# Mutating a minibinder against a SnoaL-like domain-containing protein

The target was a SnoaL-like domain-containing protein from Acidobacteriota.

Target sequence: MAEQENTEIVKGIYEAFGRGDIPAILSSLADNIEWIVAGREDGIPYAGTYRGRDGVGQFFSVLGDNIGYSLFEPRDFIAQGDRVEVFGHYQGTVKPSGNSVEAEWAMSWTLQDGKQHG

Starting binder: GDARMIIVGKDLLLLLAFGMTPEEIVEYMEEQIEELEELAYEYAKSDSPSSRRIYRELKKFLKSLKKNRPKAAALARAKKKKKKKKRRRRR

Structure prediction before any mutation:
Amino acid sequence: MAEQENTEIVKGIYEAFGRGDIPAILSSLADNIEWIVAGREDGIPYAGTYRGRDGVGQFFSVLGDNIGYSLFEPRDFIAQGDRVEVFGHYQGTVKPSGNSVEAEWAMSWTLQDGKQHG
Amino acid sequence: GDARMIIVGKDLLLLLAFGMTPEEIVEYMEEQIEELEELAYEYAKSDSPSSRRIYRELKKFLKSLKKNRPKAAALARAKKKKKKKKRRRRR
């Protein structure tokens, strides 16, 4: 029940990302979200910890300045308790250099009370 | 709080594209491995079907990520020959 609802919330976030609807993403997040991107800011400009919806909005601004995706593909969603683990792949271009990039990625979501948005 | 999202990638091309040195790339990879090992450890505590599946997927992702460590070491060797970081610092 909660796991299915959490999965739908997370899938909805990736769908909104695919259409570039950042406001829809932000409205899906808890007010107290911690958004953690592995790495160091002096290496990956959008790495670090962003807090709250305003912080996540800043993350997407920095991400958009640095990466243009040609493919962003979540492949597996696995829910357990309050968590959803997502494994996927992307292809894109690093905007400052013009270099093509692609990677497999993993994203780990922990949802507050599972569904407290509703 | 409890609402978290962690993004981990394993593409050496991305790291090079942002101008990371080979030493920074190795450090980044070790940090990612450490975070994923901790996540896998947490799922290993549960014996539910979902936890076991997540654990298996995390271990597969970790194995692939660890295979890239020798490639990072090879990039460190190439950096020595190119002296890319030293030239940028000097001039």

All structures and changes in binding described here were computational predictions, unconfirmed by measurement.

## Design 1: Asp11Phe and Leu39Ala

The Asp11Phe and Leu39Ala changes together hurt predicted binding. The binder's loop residue Asp11 had rested against target Glu102, while Leu39, in the second helix, had grazed target Arg83, Glu85 and Ser108. Neither replacement found a steady partner, and the starting binder remained the running best.

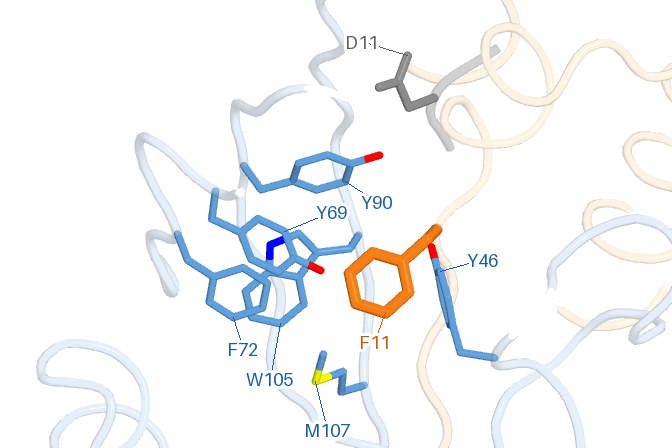
Asp11Phe near target Tyr90 and Trp105, with the old binder overlaid on the new pose (old side chain gray, new one orange, target residues blue). Dashes in these pictures mark polar contacts in a single prediction; a bond that most other predictions lack is treated as absent in the text.

## Design 2: Arg4Phe

The Arg4Phe variant's predicted grip was about as tight as before, and it was set aside. Arg4, in the binder's strand, had hardly reached the target. Phenylalanine lay against target Trp35, Met107 and Trp109 and made backbone hydrogen bonds with Glu34 and Ile36. Binder Met5 lost its own bond to Ile36, however, suggesting that one residue had simply taken over another's role.

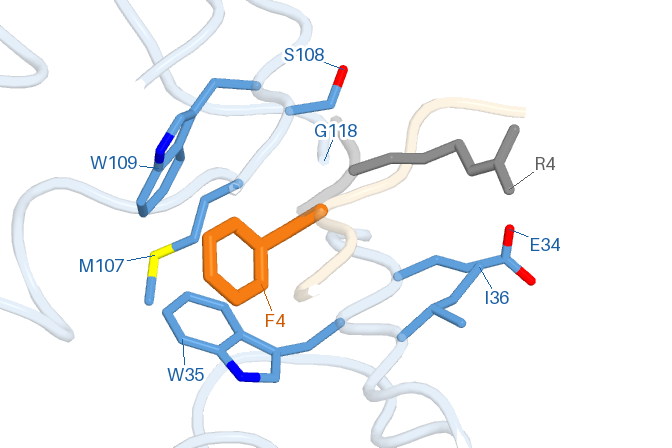
Arg4Phe beside target Glu34, Trp35, Ile36, Met107 and Trp109.

## Design 3: Asp2Ser and Val8Ile

The binder with Asp2Ser and Val8Ile was expected to bind about as avidly as the running best. Both positions went from marginal contact to backbone hydrogen bonding, Ser2 with target Thr110 and Ile8 with target Glu104. Why this brought no gain was unclear, and neither mutation was kept.

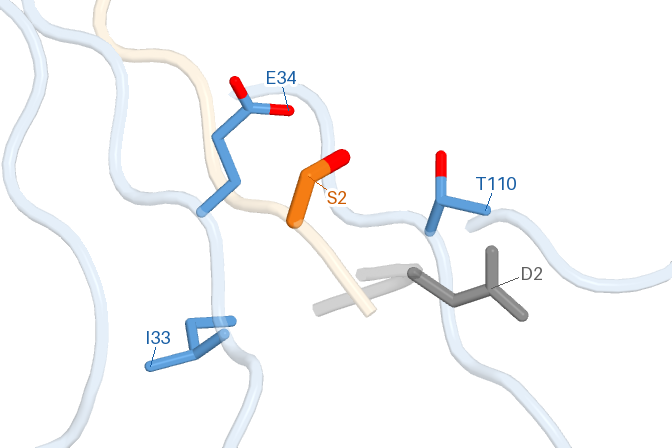
Asp2Ser near target Glu34 and Thr110, with the old binder overlaid on the new pose.

## Design 4: Lys10His and Tyr43Trp

Once Lys10His and Tyr43Trp were made, the modelled interaction was undermined. Histidine gave up the salt bridge from the binder's loop to target Glu104 and met target Ala38 and Ile44 instead. Tryptophan, in the second helix, still covered target Gln80 and Glu85 but lacked tyrosine's hydrogen bond to Glu85. Either polar loss could have mattered, and the pair was discarded.

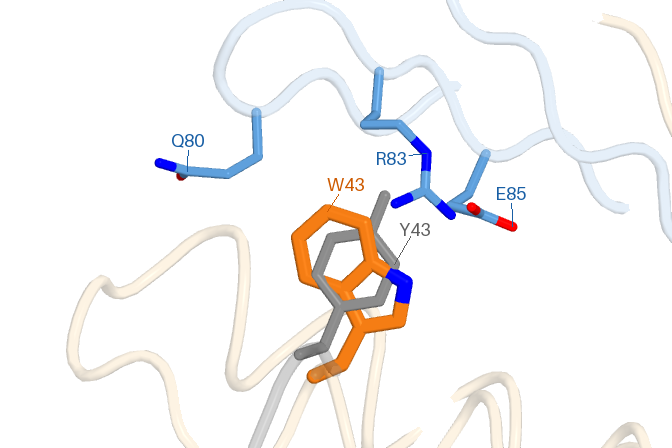
Tyr43Trp beside target Gln80, Arg83 and Glu85.

## Design 5: Leu39Phe and Arg53Tyr

Engineered into the running best, Leu39Phe and Arg53Tyr loosened predicted binding and were dropped. Phe39 reached target Glu85 more firmly than leucine had. Tyr53, in the third helix, kept contact with target Ile78 but, being uncharged, could not replace arginine's salt bridge to Asp76. That was a plausible cost, although the two mutations were not separated.

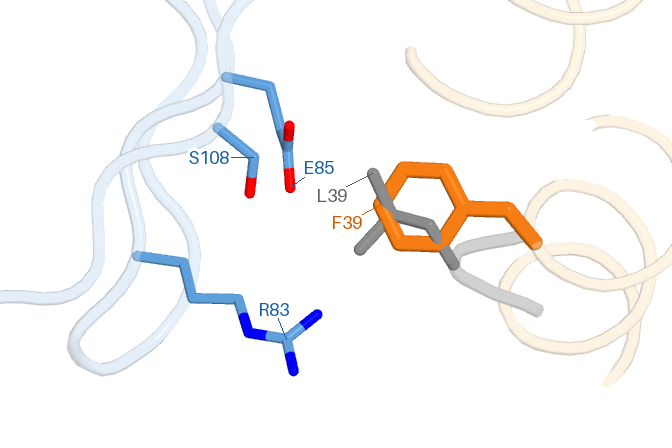
Leu39Phe near target Arg83, Glu85 and Ser108.

## Design 6: Glu31Asp and Phe61Arg

Glu31Asp with Phe61Arg: little change in predicted binding, and neither was retained. Asp31 formed a salt bridge to target Arg40, which glutamate had only skimmed. In the third helix, Phe61 had lain across target Phe87, Glu104, Trp105 and Ala106. Arginine still touched Phe87, paired with Glu104 and hydrogen-bonded to the Trp105 backbone, perhaps making up for the lost aromatic packing.

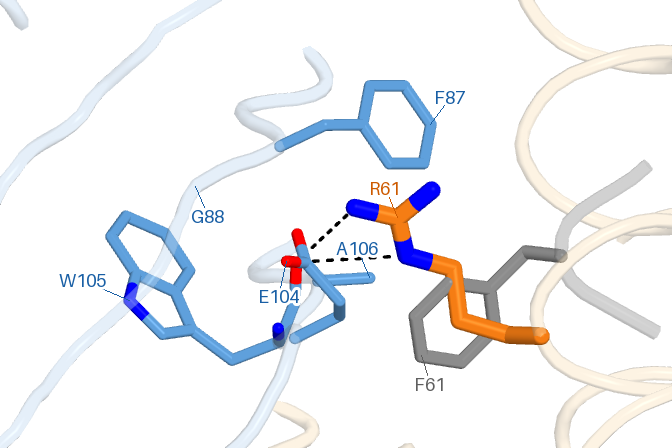
Phe61Arg beside target Phe87, Glu104 and Trp105.

## Design 7: Gly9Trp and Phe18Trp

The Gly9Trp and Phe18Trp changes were together neutral for predicted binding and were not adopted. Where glycine had offered almost nothing, Trp9 contacted target Val37, Tyr46 and Tyr90 and hydrogen-bonded to the last. Trp18, in the first helix, kept most of phenylalanine's hydrophobic partners but lost target Asn66, and binder Ala17 left target Val94. Gains and losses may have cancelled.

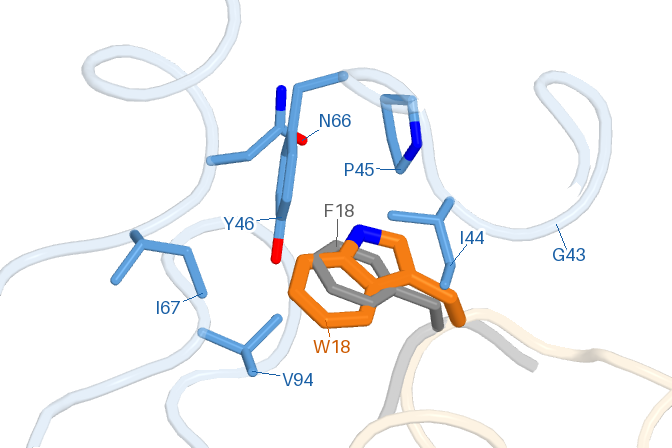
Phe18Trp among target Pro45, Tyr46, Ile67 and Val94.

## Design 8: Ile6Arg

The Ile6Arg variant's predicted grip was tighter than before, and it became the running best. Isoleucine, in the binder's strand, had only brushed target Ala106 and Met107. Arginine lay against target Ile36 and made a backbone hydrogen bond with Ser108, while binder Arg4 gained a salt bridge to target Glu34. Arg6 formed no salt bridge itself, so the benefit probably came from seating the strand better between the target's strands.

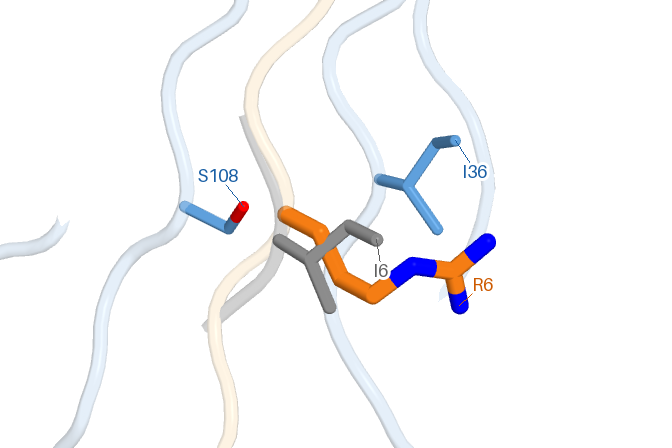
Ile6Arg beside target Ile36 and Ser108.

## Design 9: Ile7Leu and Leu13Ala

The binder with Ile7Leu and Leu13Ala was expected to bind more avidly than the running best, and both were carried forward. Leu7 reproduced isoleucine's backbone bonds to target Ile36 and Ala38 and its contact with Met107. Ala13, in the first helix, settled against target Val101, which leucine had scarcely met. A smaller side chain may have let the helix approach, but neither mutation was tested alone.

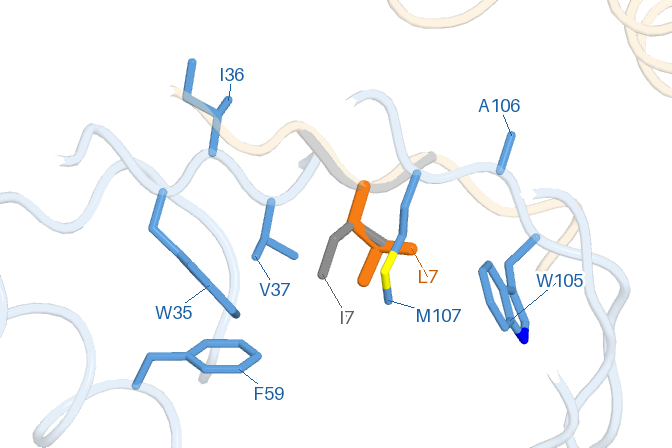
Ile7Leu near target Ile36, Val37 and Met107.

## Design 10: Asp11Phe and Ser50Tyr

Once Asp11Phe and Ser50Tyr were made, the modelled interaction was severely undermined. Binder Asp11 by now hydrogen-bonded to target Tyr90, and phenylalanine replaced that bond with packing on Tyr90, Ala103 and Trp105. Tyr50, in the third helix, touched target Ile78 and Gln80 but lost serine's bond to the Ala79 backbone. Bulk apparently substituted poorly for small polar groups at one or both sites, and the pair was rejected.

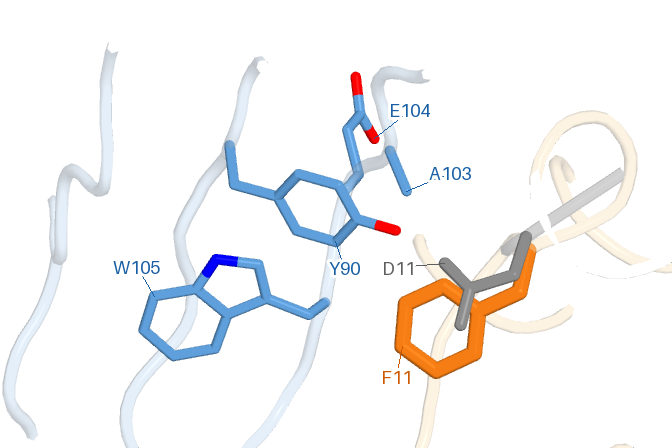
Asp11Phe beside target Tyr90, Ala103 and Trp105.

## Design 11: Gly9Phe and Tyr28Leu

Engineered into the running best, Gly9Phe and Tyr28Leu loosened predicted binding and were left behind. Phe9 reached target Ile44, while Leu28, in the second helix, lost tyrosine's contact with that residue. The bond from binder Asp11 to target Tyr90 also disappeared. Since tryptophan at position 9 had been tolerated in another pairing, size alone was an unlikely explanation.

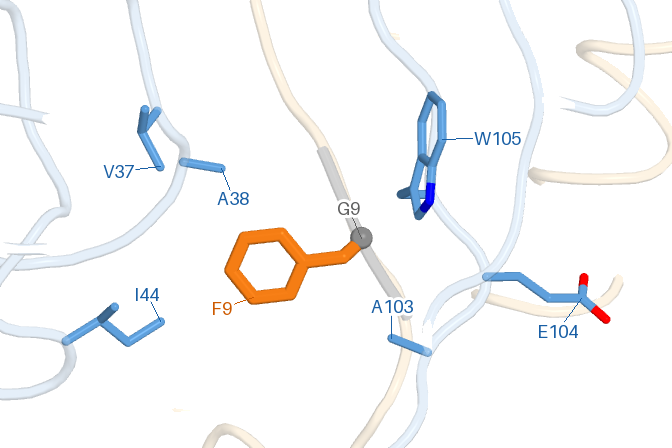
Gly9Phe near target Val37, Ile44 and Trp105.

## Design 12: Leu39Glu

Leu39Glu: a worse binder by prediction, and not kept. Leucine had made only glancing contacts, but glutamate put a negative charge close to target Glu85, and binder Arg6 and Ala13 lost their packing. Repulsion probably contributed. It could not explain the poorer designs with alanine or phenylalanine here, though each of those carried a second mutation.

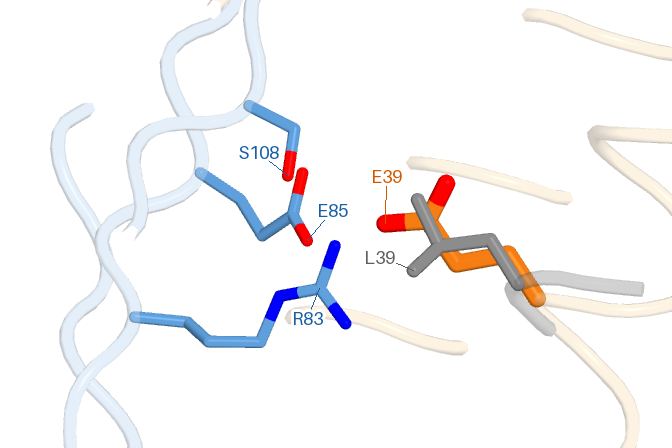
Leu39Glu near target Arg83, Glu85 and Ser108.

## Design 13: Leu14Phe

The Leu14Phe change hurt predicted binding and was discarded. Leucine, in the first helix, had rested on target Val101, whereas phenylalanine met target Ile44 and Tyr90. Binder Asp11 lost its bond to Tyr90, and binder Ala13 and Leu15 lost their contacts. The ring seemed to disturb its neighbours' fit.

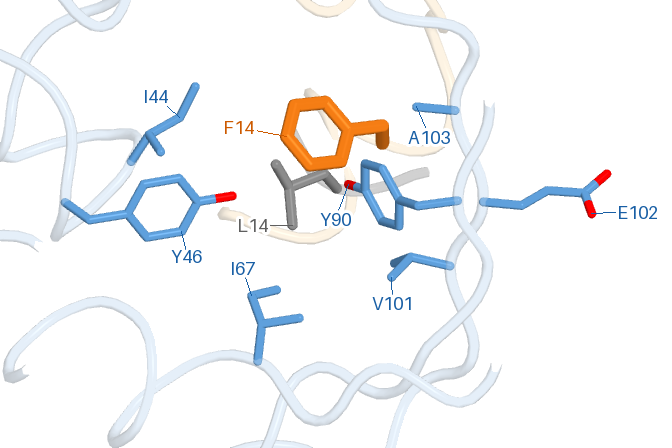
Leu14Phe among target Ile44, Tyr90 and Val101.

## Design 14: Leu15Phe

The Leu15Phe variant's predicted grip was no tighter or looser than before, so leucine stayed. Both side chains lay against target Ile44, suggesting that this first-helix position could accept either hydrophobic shape. Binder Ala13 left target Val101 without an evident net penalty.

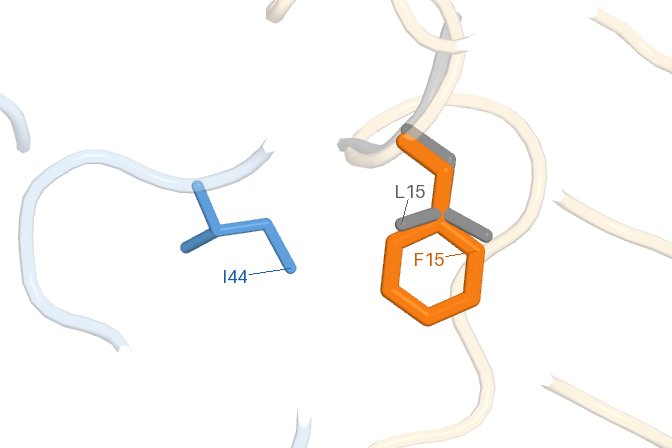
Leu15Phe beside target Ile44.

## Design 15: Gly1Ser and Leu7Phe

The binder with Gly1Ser and Leu7Phe was expected to bind more avidly than the running best, which it replaced. Ser1, like glycine, stayed at the fringe. Phe7 preserved the strand's backbone bonds and extended its packing from target Met107 to Val37, Phe72 and Trp105. Filling this hydrophobic pocket was the likelier source of the gain, although the mutation was not isolated.

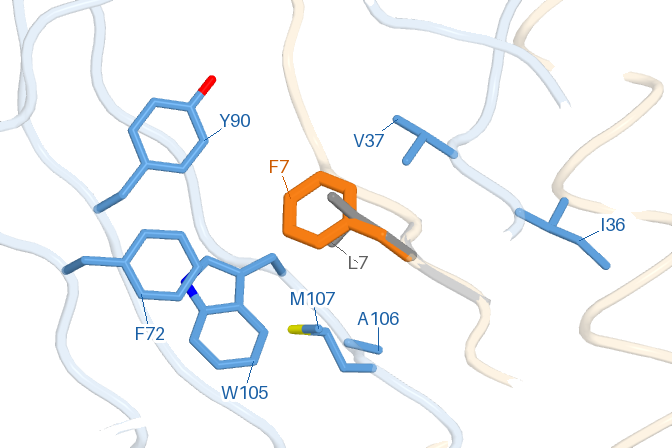
Leu7Phe among target Val37, Phe72, Trp105 and Met107.

## Design 16: Arg4Gln and Glu57Arg

Once Arg4Gln and Glu57Arg were made, the modelled interaction was essentially preserved. Gln4 exchanged the salt bridge to target Glu34 for a hydrogen bond and kept the backbone bond to Thr110. Arg57, in the third helix, retained contact with target Phe87 and added Ile78 and a salt bridge to Asp76. With no net gain, neither was adopted.

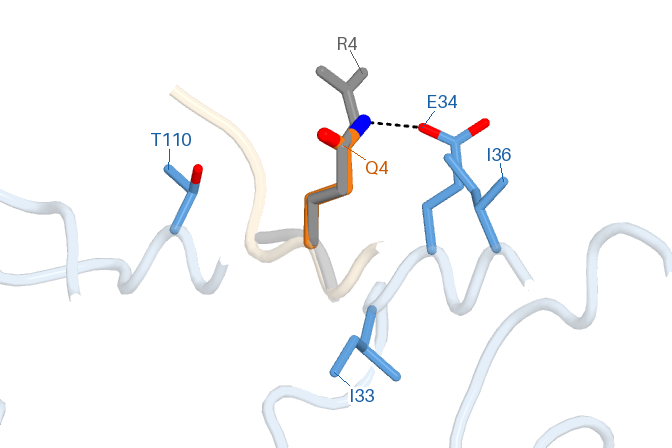
Arg4Gln beside target Glu34, Ile36 and Thr110.

## Design 17: Ser51Ala and Glu57Arg

Engineered into the running best, Ser51Ala and Glu57Arg preserved predicted binding and were not kept. Ala51 rested on target Gln80, which serine by now only grazed, and Arg57 again paired with target Asp76. That bridge may have added little because binder Arg53 already engaged the same carboxylate.

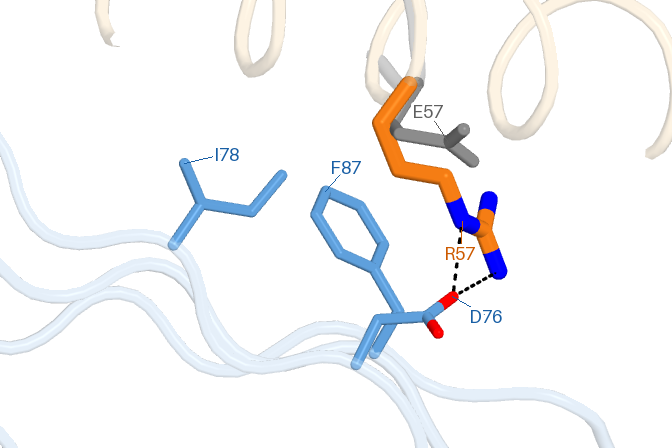
Glu57Arg beside target Asp76, Ile78 and Phe87.

## Design 18: Glu27Arg

Glu27Arg: no appreciable change in predicted binding, so glutamate remained. In the second helix, a salt bridge to target Arg40 gave way to neighbouring positive charges. The contacts did not explain this tolerance, though long, flexible side chains can let water screen their charges.

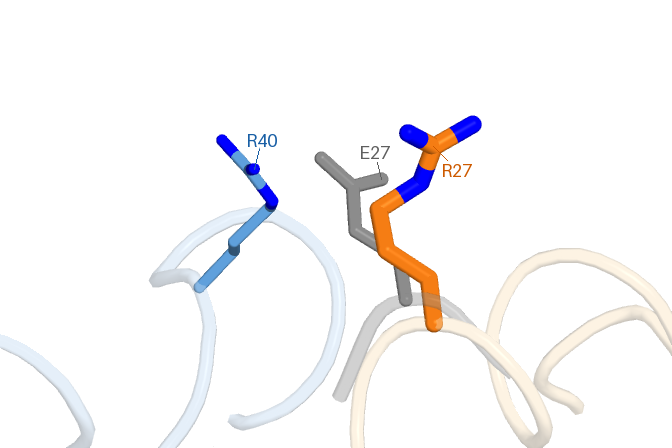
Glu27Arg beside target Arg40.

## The resulting binder

Design 15 was the overall best, differing from the start by Gly1Ser, Ile6Arg, Ile7Phe and Leu13Ala. It was predicted to bind far better than the starting binder, with a confidently modelled interface.

Final binder: SDARMRFVGKDLALLLAFGMTPEEIVEYMEEQIEELEELAYEYAKSDSPSSRRIYRELKKFLKSLKKNRPKAAALARAKKKKKKKKRRRRR

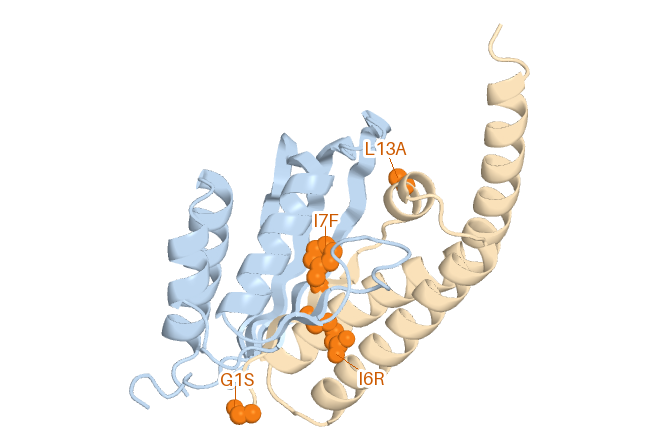
The final complex, with the target pale blue, the binder pale orange and the side chains that differ from the start as orange spheres.

## What the predictions favored

The predictions favored a binder strand paired through its backbone with target residues 34–38 on one side and 104–110 on the other. Arginine suited binder position 6. Met5 lay against target Trp35, Met107 and Trp109, and the best design placed an aromatic ring at position 7, among target Val37, Phe72, Trp105 and Met107.

The first helix supplied hydrophobic contacts, with Ala13 and Leu14 on target Val101 and Phe18 on target Ile44, Pro45, Tyr46 and Val94. Farther along, binder Ile54, Leu58 and Phe61 covered the target's sheet around Ile78, Phe87 and Trp105.

The polar pairs worth preserving were binder Lys10 with target Glu104, Asp11 with target Tyr90, Tyr43 with target Glu85, Ser50 with the target's Ala79 backbone, and Arg53 with target Asp76. Designs that replaced these binder residues fared worse, although always with a second mutation present.

The clearest things to avoid were glutamate at binder position 39, near target Glu85, and phenylalanine at position 14. Positions 4, 15, 27 and 57 tolerated the substitutions tried, and extra salt bridges or larger rings did not by themselves assure better predicted binding.